# Side-chain replacements in a nanobody against a Ferrovibrio antitoxin protein

The target is the antitoxin Xre/MbcA/ParS toxin-binding domain-containing protein from Ferrovibrio sp.

Target sequence: MEFLQETVDILGGRTVFHRRFDTPRQFDQAVRQGLPATSIASLQLGYGIRPQSILPDSTWKRRQKAGRLSPDESDKAVRIGHVLALARHVLGDDAMVRSFLNHPHPELAGDQPVNAILSEIGAREVEAILWRIFYGLPA

Starting nanobody, numbered sequentially along the chain: EVQLVESGGGLVQTGGSLRLSCTASGSISRFFGMGWYRQVPGTQYELVAGIHRSGSTKYEDSVKGRFTISRDNAKNTLYLQMNSLKPEDTGMYYCAGTLKESFERSWGQGTQVTVSS

Predicted structure:
């Protein structure tokens, strides 16, 4: 429903989390405790989303040393991962997802989805675009 | 550029059936998803039914169980089978889809469906 398993996989899956999450509540509990910092590295490796787009560079260096994100940073990573999980579902493969992320979009006033997903409002706009693509909906 | 052309609309009595067709000028495999939309004059467009290239479908609640969306990839045609038609189904019906190569939407000119009491 919320693409829980796909979101977890995009954030690094078993390599990052060393467990499975059977319910959204279990994953939410992990978010509240702080996700492994490598979950952000997974976004960069998979989709070219730089950690510096998510949190300041000095903070990122500290999080890499500590091994964990803050709850707020974790929630942002999950929001981005969820949009990417939806994109994968709609578009069919990661190559198409990367193409979509970098393609300026009229419904985003010419902005790229990769930039828009970094804010809550922008992430919701991108999700709406993806659902319109999925069912062939007009804007 | 792919053009979509709707056909199959017309005048039908309450309880009747119609089958709408939407023929693409190219391969319908070029779309991520396609759907049927309707508009009653003076209202916003509403989704009637959608189908994703995976085969997943979605129906507006008021048509669920009465309408069936389907596609024939060999004929490059999207269908909407409309059964048990009601006067409130009256409207202009449009076919639309999103192209894989551009993420832009292609939209037909529409076909009128009129359901008389």
């Amino acid at each position: 429903m919320e693409f829980l398993q796909e979101t977890v996989d995009i954030l690094g899956g078993r390599t990052v989390f060393h467990r499975r999450f059977d319910t959204p509540r279990q994953f939410d509990q992990a978010v509240r405790q702080g996700l492994p910092a490598t979950s952000i590295a997974s976004l960069q490796l998979g989709y070219g989303i730089r950690p510096q787009s998510i949190l300041p560079d000095s903070t990122w260096k500290r999080r890499q040393k500590a091994g964990r994100l803050s709850p707020d940073e974790s929630d942002k990573a999950v929001r981005i991962g969820h949009v990417l999980a939806l994109a994968r579902h709609v578009l069919g493969d990661d190559a198409m997802v990367r193409s979509f992320l970098n393609h300026p979009h009229p419904e985003l006033a010419g902005d790229q989805p990769v930039n828009a997903i970094l804010s809550e409002i922008g992430a919701r706009e991108v999700e709406a675009i993806l659902w319109r693509i999925f069912y062939g909906l007009p804007a | 550029e792919v053009q979509l052309v709707e056909s199959g609309g017309g005048l039908v009595q309450t309880g009747g059936s119609l089958r709408l067709s939407c023929t693409a000028s190219g391969s319908i495999s070029r779309f991520f998803g396609m759907g049927w939309y309707r508009q009653v004059p003076g209202t916003q467009y509403e989704l009637v039914a959608g189908i994703h290239r995976s085969g997943s479908t979605k129906y507006e609640d008021s048509v669920k169980g009465r309408f069936t969306i389907s596609r024939d990839n060999a004929k490059n045609t999207l269908y909407l089978q409309m059964n048990s038609l009601k006067p409130e189904d009256t409207g202009m019906y449009y076919c639309a889809g999103t192209l894989k190569e551009s993420f832009e939407r292609s939209w037909g000119q529409g076909t009128q469906v009129t359901v008389s009491s």

Every structure and binding outcome described here is a computed prediction, not a measurement.

Trial 1. The replacement is Phe32Tyr, in CDR1, and the binder's predicted hold on the target is looser. Phe32 rests against the target's Leu91, Met96 and Ile133, all hydrophobic, whereas the tyrosine variant cannot be placed reliably on the target. Tyrosine adds only a hydroxyl, so a likely cause is the cost of pushing a polar group into a greasy patch. The starting design remains the current lead.

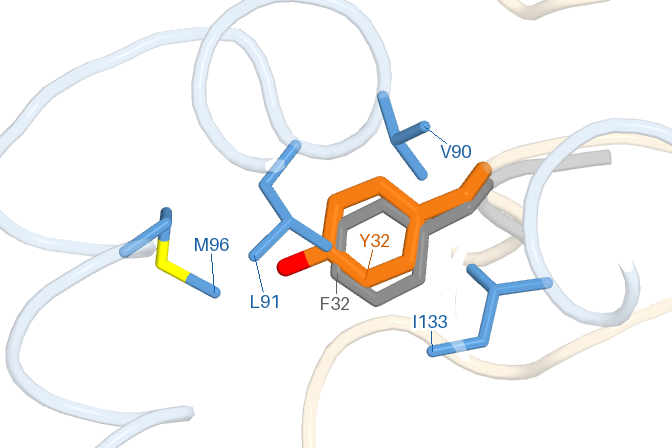
Phe32Tyr, with the old side chain in gray, the new one in orange, and target residues Val90, Leu91, Met96 and Ile133 in blue. These views use one predicted model apiece and draw its polar contacts as dashes; a bond that most other predictions lack is treated as absent in the text.

Trial 2. It would seem that Gly97Thr + Ser102Ile, both in CDR3, leaves predicted affinity lower. Gly97 has no lasting contact with the target, while Ser102 makes a backbone hydrogen bond to the target's His103. The variant has no dependable binding geometry to inspect. Either branched side chain could disturb the loop, but their effects cannot be separated, and neither is kept.

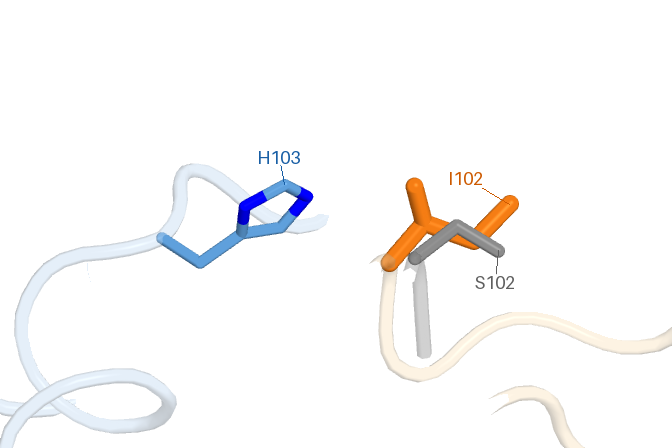
Ser102Ile beside the target's His103.

Trial 3. Following Gly97Gln, the modelled complex is less stable. This time the glycine changes alone, and that is enough to leave the binder's position uncertain. Since Gly97 has no steady contact to lose, it may matter because it takes up little room or allows a backbone shape that other residues resist. The current lead is unchanged.

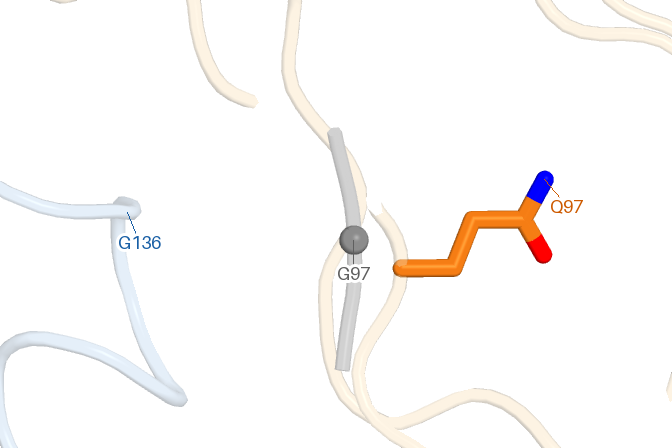
Gly97Gln near the target's Gly136.

Trial 4. The replacement is Thr98Pro, in CDR3, and the predicted grip is tighter. Thr98 lies against the target's Ile133; proline keeps that contact and also reaches Gly136. Elsewhere, binder Arg53 gains a hydrogen bond to the backbone of target Val90 and binder Phe103 meets Ile133, although binder Ser56 loses touch with target Phe134. Proline's nonpolar ring suits this surface, and its restricted backbone may steady the loop. This design becomes the current lead.

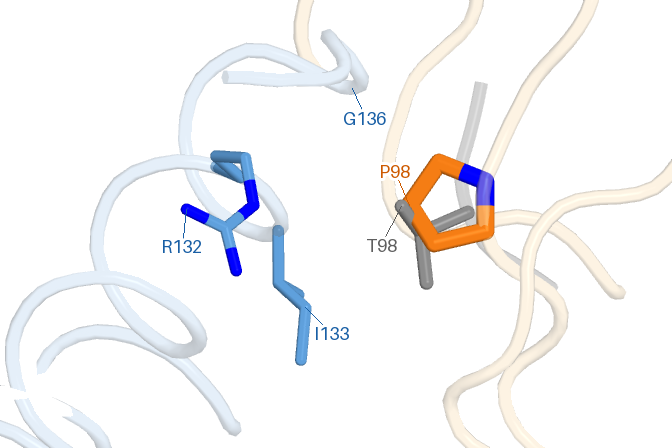
Thr98Pro with target residues Arg132, Ile133 and Gly136.

Trial 5. Phe103Met, in CDR3, appears to leave predicted affinity much lower. In the current lead, Phe103 nestles among the target's Leu91, Met96, Ser99, Phe100, His103 and Ile133, and its backbone hydrogen-bonds to target His105. With methionine, no convincing arrangement of the complex emerges. Methionine is hydrophobic too, but a slender, flexible chain probably cannot fill this site as a broad, rigid ring does. Phe103 stays.

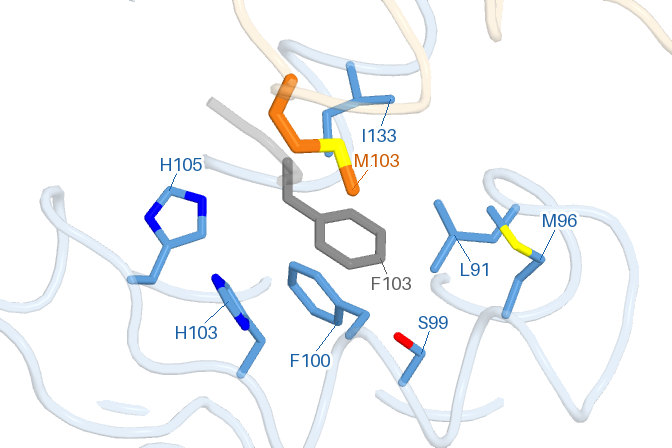
Phe103Met among target residues Leu91, Met96, Ser99, Phe100, His103, His105 and Ile133.

Trial 6. Following Phe32Leu + Lys58Trp, the complex is predicted to be far less stable. The first replacement takes the aromatic ring away from the target's Leu91, Met96 and Ile133. The second puts a bulky ring in CDR2, where lysine only grazes target Leu137. The variant's placement is too uncertain to show new contacts, so lost packing, added bulk or both could be responsible. The pair is dropped.

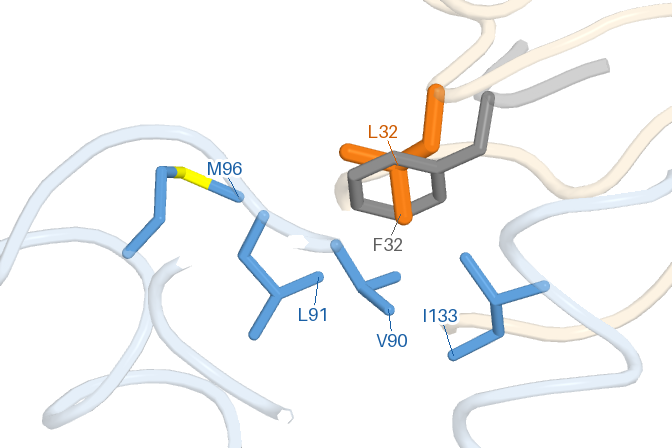
Phe32Leu facing the target's Val90, Leu91, Met96 and Ile133.

Trial 7. The replacement is Phe32Ala, and the computed hold is much looser. A methyl group can hardly cover the target's Leu91, Met96 and Ile133 as the ring does, and the binder no longer finds a well-defined seat. Taken with the tyrosine and leucine variants, this suggests that the position needs a side chain both large and nonpolar. The current lead keeps Phe32.

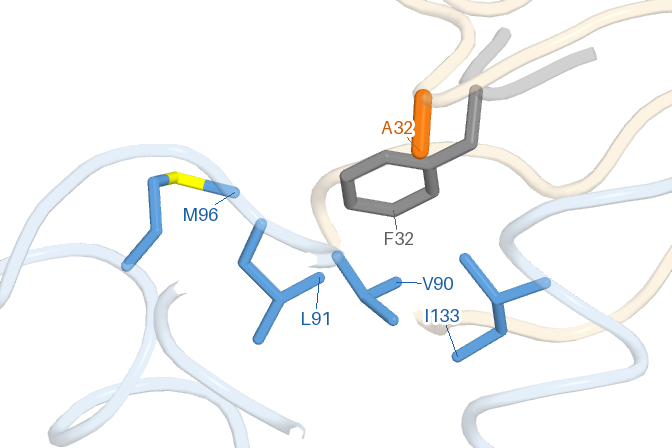
Phe32Ala with target residues Val90, Leu91, Met96 and Ile133.

Trial 8. It would seem that Gly33Leu + Arg105Met leaves expected affinity far lower. Gly33, in CDR1, makes no consistent target contact. Arg105, in CDR3, forms a salt bridge with the target's Glu107, hydrogen-bonds to the backbone of its Leu137 and leans on its Pro138, though it also sits near the like-charged target Arg132. No trustworthy complex emerges for the variant. Methionine would remove that repulsion but forfeit the polar bonds, and leucine may crowd CDR1. The blame cannot be divided, and neither replacement is carried forward.

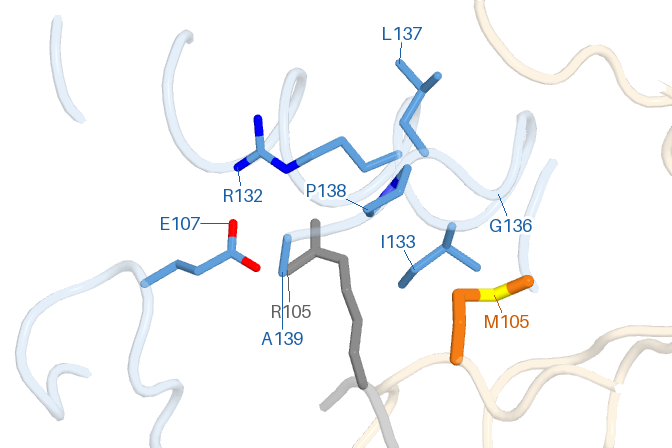
Arg105Met with target residues including Glu107, Arg132, Leu137 and Pro138.

Trial 9. Following Ala96Thr, at the base of CDR3, the modelled complex is less stable. Alanine has no regular contact with the target, while threonine brushes its Gly136 and Pro138. Binder Gly33 and Arg105 gain hydrogen bonds to the target backbone, and binder Ser56 returns to target Phe134. However, binder Tyr37 and Arg53 lose their bonds to the backbone of target Gly136 and Val90, respectively, and binder Phe103 parts from target Leu91. This mixed exchange does not clearly explain the result. Ala96 is retained.

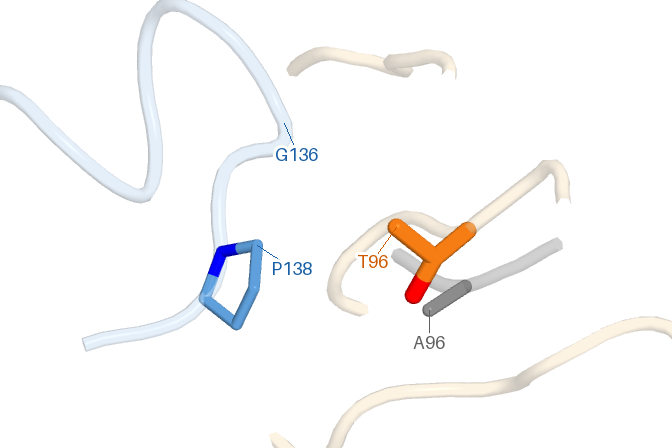
Ala96Thr beside the target's Gly136 and Pro138.

Trial 10. The replacement is Pro98Gln, and the predicted grip is far looser. Proline sits against the target's Ile133 and Gly136, whereas the glutamine variant cannot be positioned with any certainty. Both threonine and glutamine therefore fare worse than proline, consistent with a preference for a compact, nonpolar residue that constrains the backbone. Pro98 remains in the current lead.

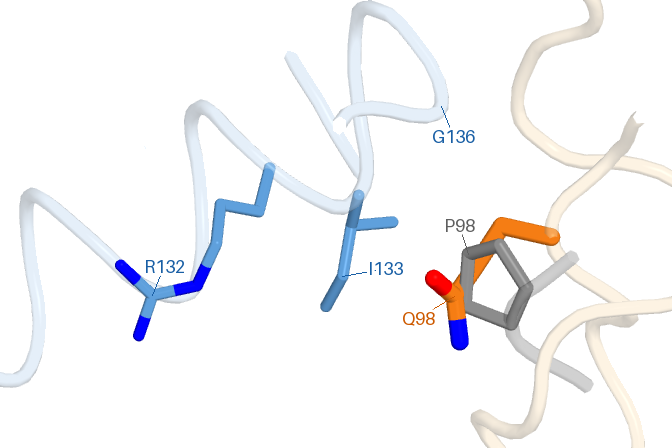
Pro98Gln near target residues Arg132, Ile133 and Gly136.

Trial 11. Phe103Tyr appears to leave computed affinity much lower. The ring that fits among the target's Leu91, Met96, Phe100 and Ile133 is preserved, yet the binding mode becomes unclear. The added hydroxyl may find neither room nor a hydrogen-bond partner. Together with the methionine result, this points to a site selective for both shape and nonpolar character, and phenylalanine is kept.

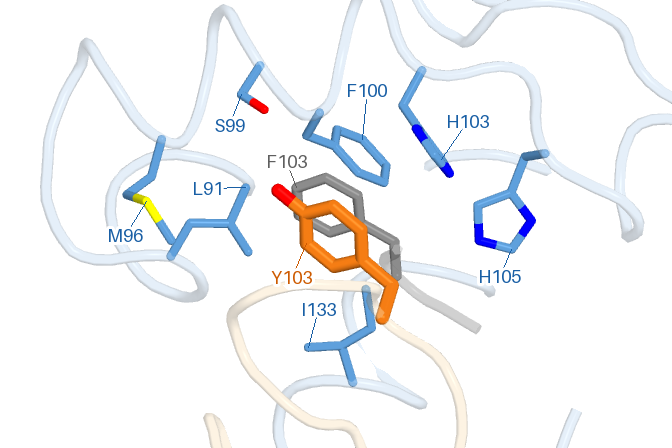
Phe103Tyr among target residues Leu91, Met96, Ser99, Phe100, His103, His105 and Ile133.

Trial 12. Following Gly97Tyr, the complex is predicted to be much less stable. Contacts offer no explanation, as glycine makes no steady ones and the variant yields no reliable structure of the complex. Every design with a side chain here has lost ground, including two in which nothing else changes. Limited space or a need for glycine's backbone freedom remains plausible, and Gly97 stays.

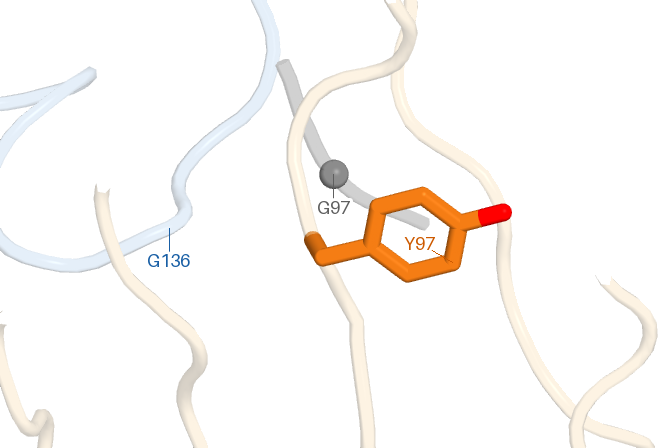
Gly97Tyr beside the target's Gly136.

Trial 13. The replacement is Gly35Asn, at the end of CDR1, and the modelled hold is tighter. Where glycine offers no persistent contact, asparagine lightly touches the target's Tyr135 and Gly136. Binder Leu47 gains packing against target Gly136, and binder His52 against target Val90. In exchange, binder Tyr37 and Arg105 come away from target Pro138, and binder Phe103 from target Ile133. The new side chain may begin to fill a gap at the interface. This variant becomes the current lead.

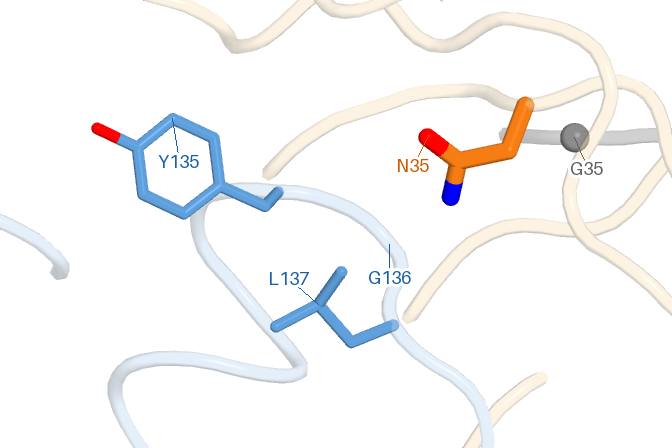
Gly35Asn with target residues Tyr135, Gly136 and Leu137.

Trial 14. It would seem that Asn35His + Ser102Thr leaves predicted affinity much higher. Histidine presses against the target's Tyr135 and Gly136, which asparagine only skims. At position 102, a backbone hydrogen bond to target His103 gives way to a glancing contact. Binder Tyr37 and Leu47 pick up target Ala139 and Leu137, respectively, and the backbone of binder Phe103 gains a hydrogen bond to target His105, while binder Arg105 loses its bond to the Leu137 backbone. Fuller packing by the histidine ring is an attractive explanation, but neither replacement is tested alone. Both enter the current lead.

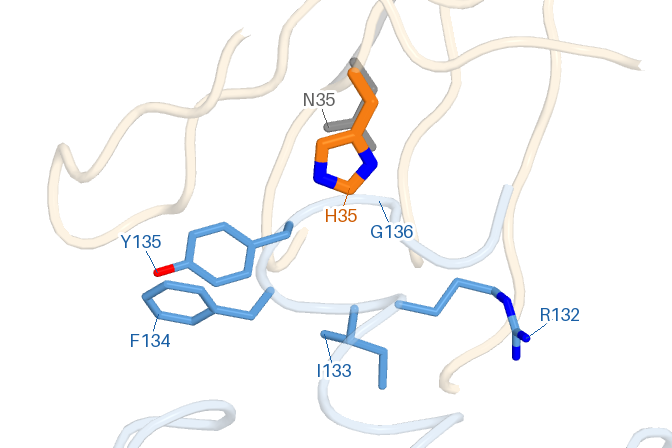
Asn35His alongside the target stretch from Arg132 to Gly136.

Trial 15. Following Ser56Thr, in CDR2, the computed complex is less stable. Serine and threonine both lie against the target's Phe134. Elsewhere, binder Lys58 gains contact with target Leu137, while binder Tyr37 loses target Ala139 and binder Arg105 stops packing against target Arg132. The extra methyl may shift how the binder sits, but the local contacts do not explain the loss. Ser56 is kept.

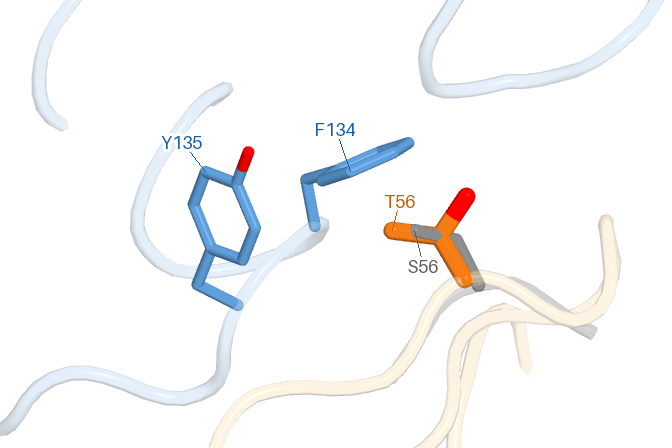
Ser56Thr next to the target's Phe134 and Tyr135.

The best design overall comes from trial 14 and differs from the start by Gly35His + Thr98Pro + Ser102Thr. It is predicted to bind far better than the starting nanobody, and its interface is modelled with confidence.

Final sequence: EVQLVESGGGLVQTGGSLRLSCTASGSISRFFGMHWYRQVPGTQYELVAGIHRSGSTKYEDSVKGRFTISRDNAKNTLYLQMNSLKPEDTGMYYCAGPLKETFERSWGQGTQVTVSS

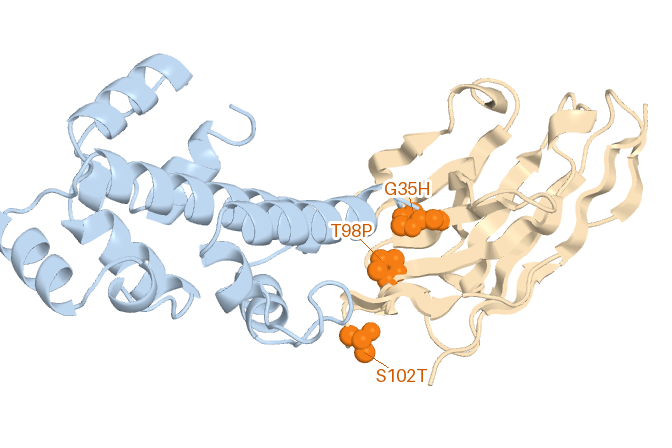
The whole final complex, with the target in pale blue, the binder in pale orange and the side chains that differ from the start as orange spheres.

Against this target, the predictions favor phenylalanine at binder positions 32 and 103, covering the hydrophobic helical surface formed by the target's Leu91, Met96, Phe100 and Ile133. They also favor a compact, rigid proline at binder position 98 against target Ile133, and a side chain at binder position 35 that reaches target Tyr135 and Gly136. Asparagine helps there, and histidine does best when accompanied by threonine at 102.

Around this core, the binder's framework residues Tyr37 and Leu47 hold the target's C-terminal tail, with Tyr37 hydrogen-bonding to the backbone of Gly136. In CDR2, His52 bonds to the backbone of target Val90 and joins binder Ser56 against target Phe134, while binder Lys58 lies along target Tyr135. Tyr37, Leu47 and His52 are never varied, so their importance is inferred from contacts alone.

The predictions argue against shrinking either phenylalanine or adding a hydroxyl to it, against glutamine at 98, and against enlarging the binder's Gly97, Ala96 or Ser56. Even a glycine with no steady contact has to be judged by its surroundings: the favored design keeps the one at 97 and gives the one at 35 a side chain that meets the target.